Designing a small protein to bind HypA

How does one small protein hold both an acidic strand edge and an oily patch of helix? The edge offers backbone hydrogen bonds among charged side chains, while the patch offers mostly shape and carbon. That is the problem at this site on HypA, a hydrogenase maturation factor, here from an unclassified Nitrospinota bacterium.

The target sequence is MHELSIVQNILEIAESEARKNNAAKIIKVWLKIGEMSGVVADSITFCFEALKSNTIARDAELLIDHVPLTGRCKNCGNNFQISNYIFKCNTCNNTDIEIISGRELFVDELEVE

The starting binder, 83 residues long, is HLRRRLRLGGVEASAEAAEPEEAAPVDPAELDRYVAIVGEVRGKPLTPGEREVLRALQQYPSLWEQYKRRIDAEYAERRRRRQ

This is the structural model for those sequences.
């Protein structure tokens, strides 16, 4: 399962970083998930709760910052939020769109003790 | 221990970094029981994606047994509060 493997990796990242900083316990994990990241945030949260108990993150809260899918029109330079995966500029109707955000899937920050 | 914040600058998570060691057959009856129990412990039914997480977890016996022990304890605690 995709989300199970990703959360195992999230916990590995968090534990490795905490250990590098001589922390005994992870209290919070901040994760950024883009709209077009390929994962379901509710499934990520559920996996985290299921897998954390045998780690130094066993009491940790997972905090998810959702990142919207945004683009920039290469024709007119307009920045806009991409709705319903319609890759068309809302000003000039050009379809040459560069994705600026929305593909994120990363561990951003930890709180440790 | 003092609490500290560690800014990681965005460490990308991926499926390729985590590989399960061993898979075991899923018991559908046990899955159905735990879907119901976890729903009660959480106070809301599992979504289809959450059910698939439980199904996947059953394939890893040590993770599954640890998860069950925690869920069983939480379920028992919830019932005691209702008495």
């Amino acid at each position: 399962m995709h989300e199970l493997s990703i959360v195992q990796n999230i916990l590995e990242i968090a534990e490795s970083e905490a250990r590098k900083n001589n922390a005994a316990k992870i209290i919070k994990v901040w994760l950024k998930i883009g709209e077009m990241s390929g994962v379901v945030a509710d499934s990520i949260t559920f996996c985290f709760e299921a897998l954390k108990s045998n780690t130094i993150a066993r009491d940790a809260e997972l905090l998810i910052d959702h990142v919207p899918l945004t683009g920039r029109c290469k024709n007119c330079g307009n920045n806009f939020q991409i709705s319903n995966y319609i890759f068309k500029c809302n000003t000039c109707n050009n379809t040459d769109i560069e994705i600026i955000s929305g593909r994120e899937l990363f561990v951003d920050e930890l709180e440790v003790e | 221990h003092l609490r500290r914040r560690l800014r990681l600058g965005g460490v990308e998570a991926s499926a390729e970094a985590a590989e399960p060691e061993e898979a075991a057959p899923v018991d559908p009856a046990e899955l159905d029981r735990y879907v119901a129990i976890v729903g009660e412990v959480r106070g809301k039914p599992l979504t289809p994606g959450e059910r698939e997480v439980l199904r996947a977890l059953q394939q890893y016996p040590s993770l599954w047994e640890q998860y069950k022990r925690r869920i069983d304890a939480e379920y028992a605690e919830r019932r005691r509060r209702r008495q």

Nothing here is measured in a lab: both the structures and the effects of the swaps are computer predictions.

The binder lays its opening strand and the following loop along target residues 105 to 113, and rests its helices on the surface around the target's F46. Each round makes one or more swaps in the reference, meaning the best design so far. Swaps always name binder residues.

R7T+A13G+L46F is predicted to impair binding severely. The binder's T7 gains a hydrogen bond to the target's E109, and the new phenylalanine keeps the leucine's contact with target F46. Glycine at 13, however, leaves the target's I10 and moves its backbone bond from L105 to V107. The loop may have slipped, though no single swap can be blamed.

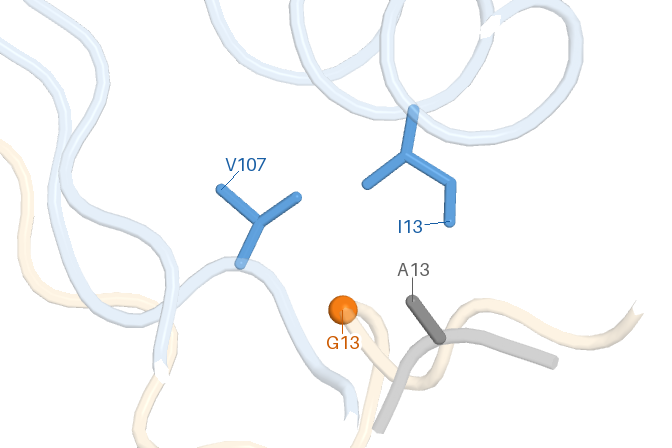
A13G near target I13 and V107, with the old binder laid onto the new pose, the old side chain gray, the new one orange and target residues blue. Each close-up shows one of several predicted models, with close polar atoms joined by dashes; the text counts only contacts that most of the models share.

With R5E+L54F+Y67R, the predicted effect is strongly negative, and no reliable complex emerges. In the reference, binder R5 forms a salt bridge with target E109, L54 touches target F46, and Y67 lies against target A50. Putting glutamate beside E109 could cause repulsion, but all three sites change at once.

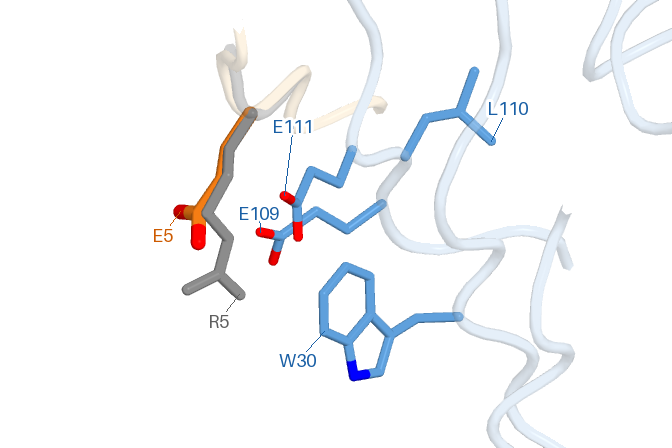
R5E with target W30, E109, L110 and E111.

E50R is predicted to improve binding. The old glutamate simply leans on the target's F46, whereas arginine keeps that contact and adds a salt bridge to target D42. Replacing a negative charge with a positive one near an aspartate is a likely source of the gain. This design becomes the reference.

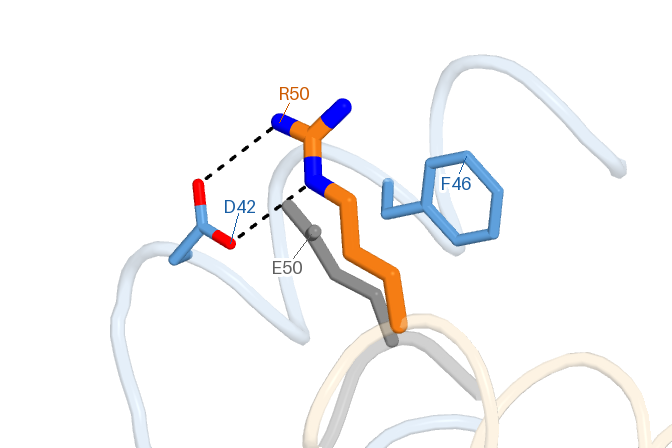
E50R with target D42 and F46.

The L2V+L6P+G9S variant is predicted to bind worse. Binder L6 sits against the target's N21, L110 and V112 and makes a backbone bond to L110. Proline gives these up for E17 and E109, and binder R3 loses its salt bridges. A new backbone bond from V2 to target V112 apparently cannot compensate, and S9 only grazes the surface.

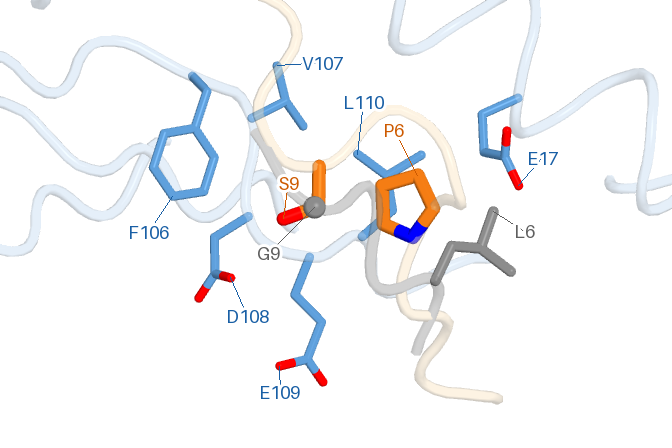
L6P and G9S near target E17 and F106 through L110, with the old binder laid onto the new pose.

L54N alone is predicted to impair binding sharply, leaving the binder without a dependable placement. The leucine, in the binder's second helix, meets the ring of target F46. Asparagine is similar in size but polar, which suggests that this spot needs a hydrophobic side chain.

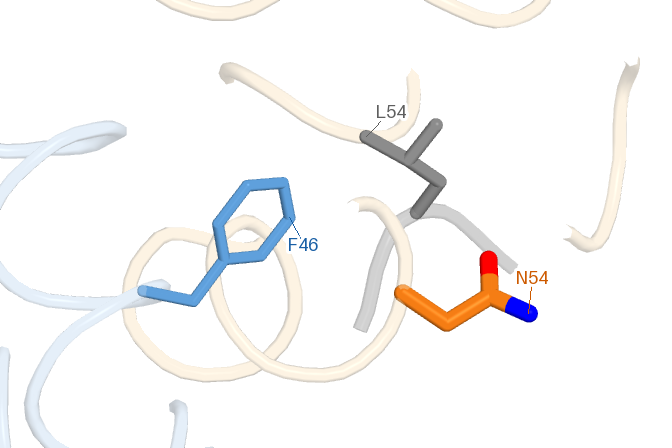
L54N by target F46, with the variant laid onto the earlier design's pose.

For G10T+V38F+L63H, the predicted effect is negative. The binder's T10 reaches target F106, F38 makes fuller contact with target F46, and H63 stays on target L51. A polar histidine may be a poor partner for that leucine, but the contacts offer no clear cause.

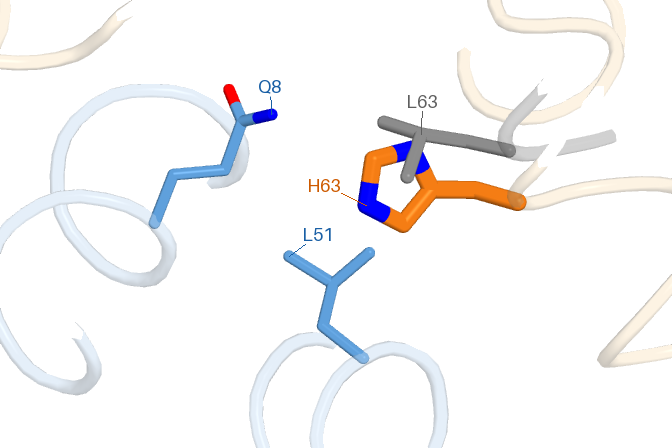
L63H with target Q8 and L51.

L8M+A13L+L63F is predicted to bind worse. Each new side chain touches more of the target: M8 adds E109, F63 adds Q8, and L13 spreads from I10 to I6, N9, F106 and their neighbours. Binder R7 meanwhile stops lying against target E109. A wider footprint need not mean a better fit.

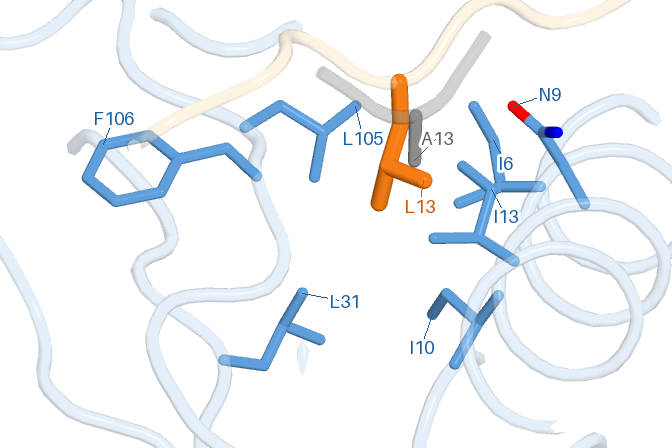
A13L among target I6, N9, I10, I13, L31, L105 and F106.

L2M+L6F+R50G has a large negative predicted effect. The binder's M2 stays peripheral, and F6 keeps the leucine's contacts while adding target E17. Glycine at 50 drops the salt bridge to target D42 and most of the contact with F46. It also tends to destabilize helices, making it a plausible culprit, though the bulkier F6 could contribute.

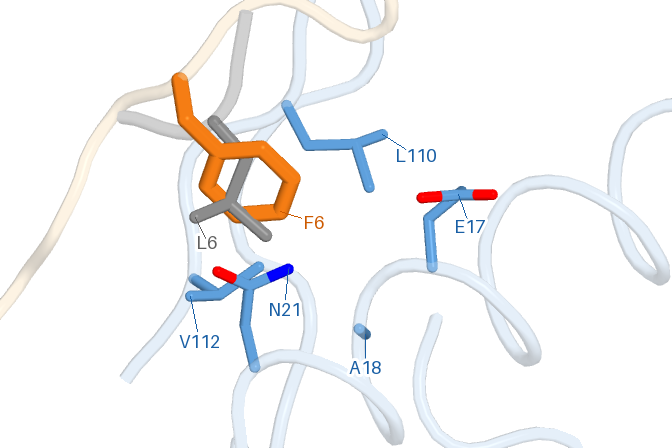
L6F with target E17, A18, N21, L110 and V112.

V11A+R50Q+A56D is predicted to leave binding about the same. Binder A11 loses target I13 but keeps its backbone bond to V107, and D56 still touches target M1. Glutamine at 50 holds on to target F46 without the D42 salt bridge, so that bridge seems dispensable in this combination. The reference stays.

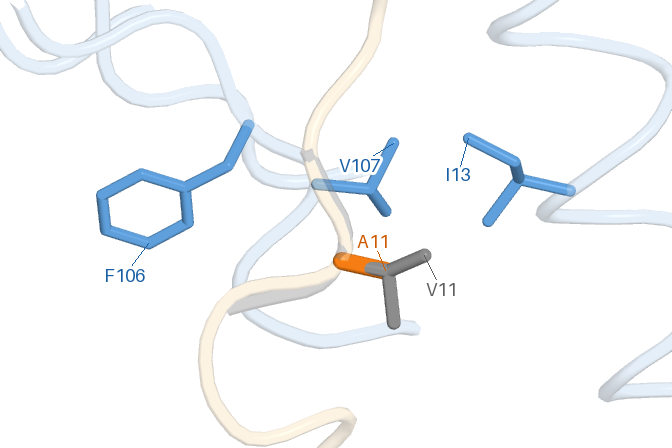
V11A with target I13, F106 and V107.

R7H also makes little predicted difference. The binder's arginine forms a salt bridge with target E109, while histidine merely brushes D108 and E109. This charge pair probably contributes little, as is common where water competes for the charges.

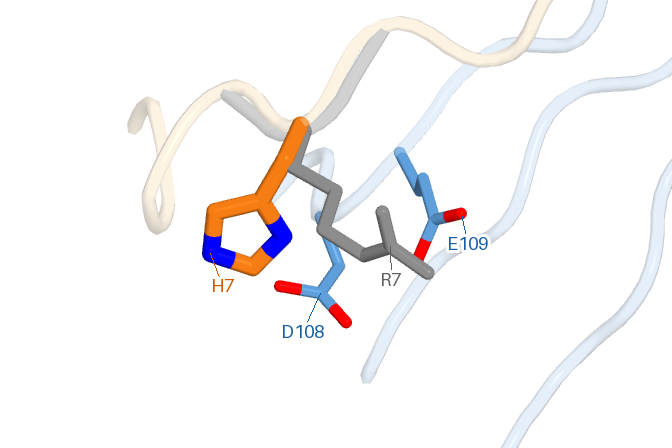
R7H with target D108 and E109.

The E12L+E52M+L63I design is predicted to bind far worse. Binder position 12 goes from a glancing touch to nestling against target I10, I13, L105 and F106, with a backbone bond to L105. The binder's M52 hardly reaches target M1, and I63 remains on target L51. These contacts do not explain the drop.

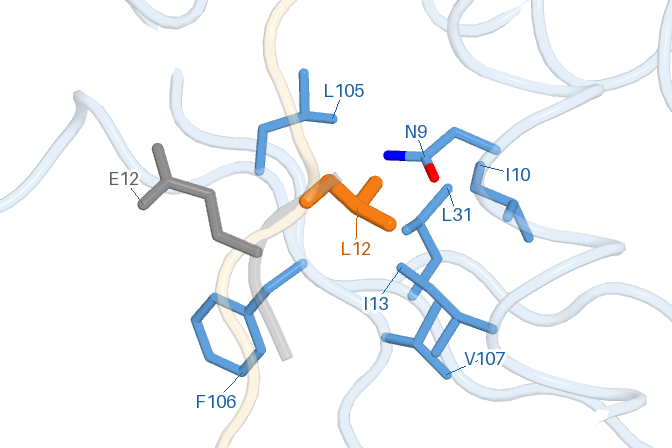
E12L among target N9, I10, I13, L31 and L105 through V107.

L6D+A56V+Y67V is predicted to impair binding greatly, and the model cannot settle on a complex. Aspartate puts a charge where leucine lay against target L110 and V112. The two valines, a residue that helices tend to disfavor, replace side chains touching target M1 and A50. Any of these could matter.

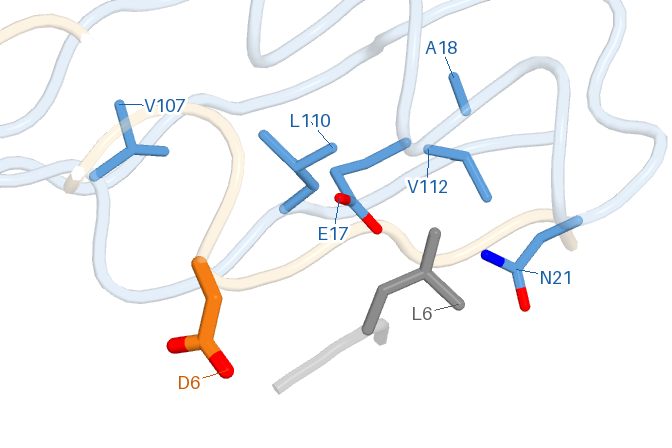
L6D near target E17, A18, N21, V107, L110 and V112, with the variant laid onto the earlier design's pose.

On its own, L6P has a negative predicted effect. This time proline retains the contacts with target N21, L110 and V112, including a backbone bond to L110, while binder R3 loses some contact with target E113. Proline has no amide hydrogen to donate and fits poorly in strands, so it may weaken the pairing even while staying in place.

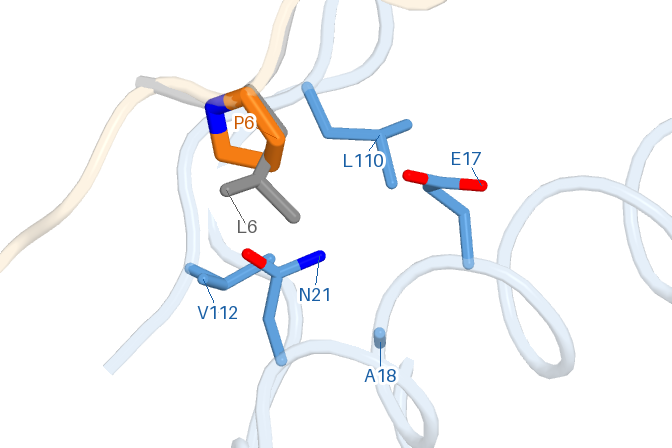
L6P with target E17, A18, N21, L110 and V112.

R3F+R5H+R50H leaves predicted binding essentially unchanged. The binder's F3 still covers target I27, E111 and E113, without the salt bridges. H5 and H50 trade theirs for hydrogen bonds to target E109 and D42, and remain against W30 and F46 respectively. Surface contact and neutral hydrogen bonds appear able to stand in for these charges.

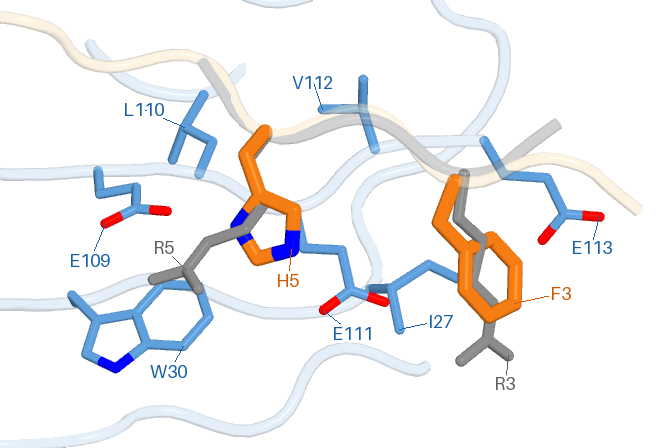
R3F and R5H with target I27, W30 and E109 through E113.

L54F is predicted to bind much worse, with no trustworthy arrangement of the two chains. Phenylalanine is hydrophobic, yet it fares as poorly as asparagine opposite target F46, so the position probably needs leucine's size and shape too. This swap alone could account for the large drop in the second round.

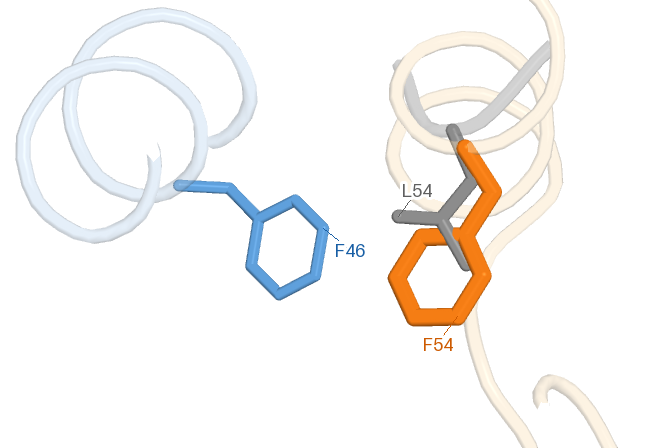
L54F with target F46.

The predicted effect of R50W+A56H+L63I is heavily negative, and the binder's placement becomes uncertain. Tryptophan cannot form arginine's salt bridge to target D42 and might crowd F46. However, the residues facing target M1 and L51 change too, and L63I already appears in another large loss.

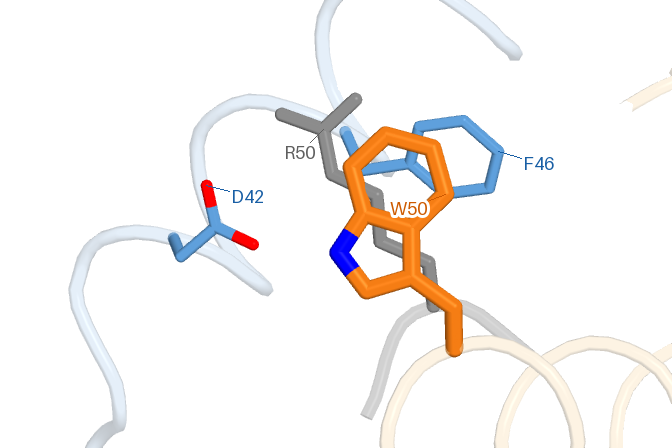
R50W by target D42 and F46, with the variant laid onto the earlier design's pose.

L2V+R4V+A56Q is predicted to improve binding. Where alanine only touched target M1, the binder's Q56 makes hydrogen bonds to the backbone of target E3 and L4 and to the E3 side chain. Binder V4 keeps its backbone bond to target V112 but loses arginine's bond to N21, and V2 stays at the fringe. Glutamine's reach and valine's liking for strands could both help, though neither is tested alone. All three swaps enter the reference.

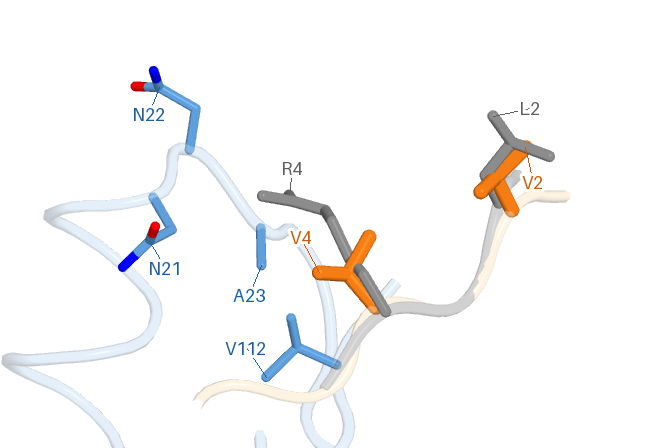
R4V and L2V with target N21, N22, A23 and V112.

G10Y+V11Y+V38E is predicted to impair binding drastically, yielding no credible complex. Two large rings enter the binder loop that runs past target I13 and V107, and a charge replaces the valine touching target F46. Either crowding or the misplaced charge could be responsible.

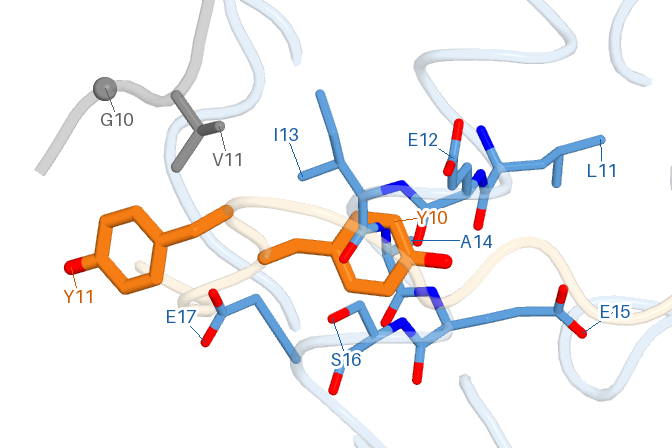
V11Y and G10Y near target L11 through E17, with the variant laid onto the earlier design's pose.

The best design overall carries E50R and L2V+R4V+A56Q. It is predicted to bind better than the start, through a confidently modelled interface.

Its sequence is HVRVRLRLGGVEASAEAAEPEEAAPVDPAELDRYVAIVGEVRGKPLTPGRREVLRQLQQYPSLWEQYKRRIDAEYAERRRRRQ

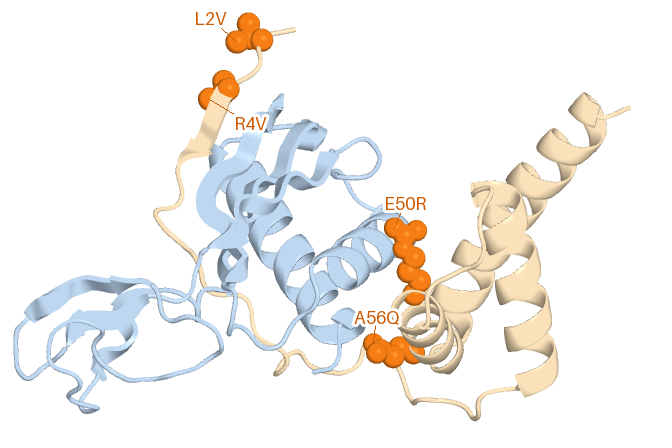
The final complex, with the target pale blue, the binder pale orange and side chains that differ from the start as orange spheres.

Along the target's strand edge, the predictions favor backbone pairing from binder positions 4, 6, 8, 11 and 13 to target V112, L110, D108, V107 and L105. Leucine at 6 is preferable to proline, and designs with bulkier residues in the following loop fare worse. The arginines at 3, 5 and 7 complement the acidic edge but appear replaceable.

On the helical face, the clearest predicted preference is for leucine at binder position 54 against target F46, with V38 and V53 alongside; avoid asparagine or phenylalanine at 54. Position 50 favors arginine over glutamate near target D42, and glutamine and histidine are tolerated in the combinations tried. On evidence from grouped swaps only, the predictions also favor glutamine at 56 to bond with target E3 and L4, leucine at 63 against target L51, and tyrosine at 67 against target A50.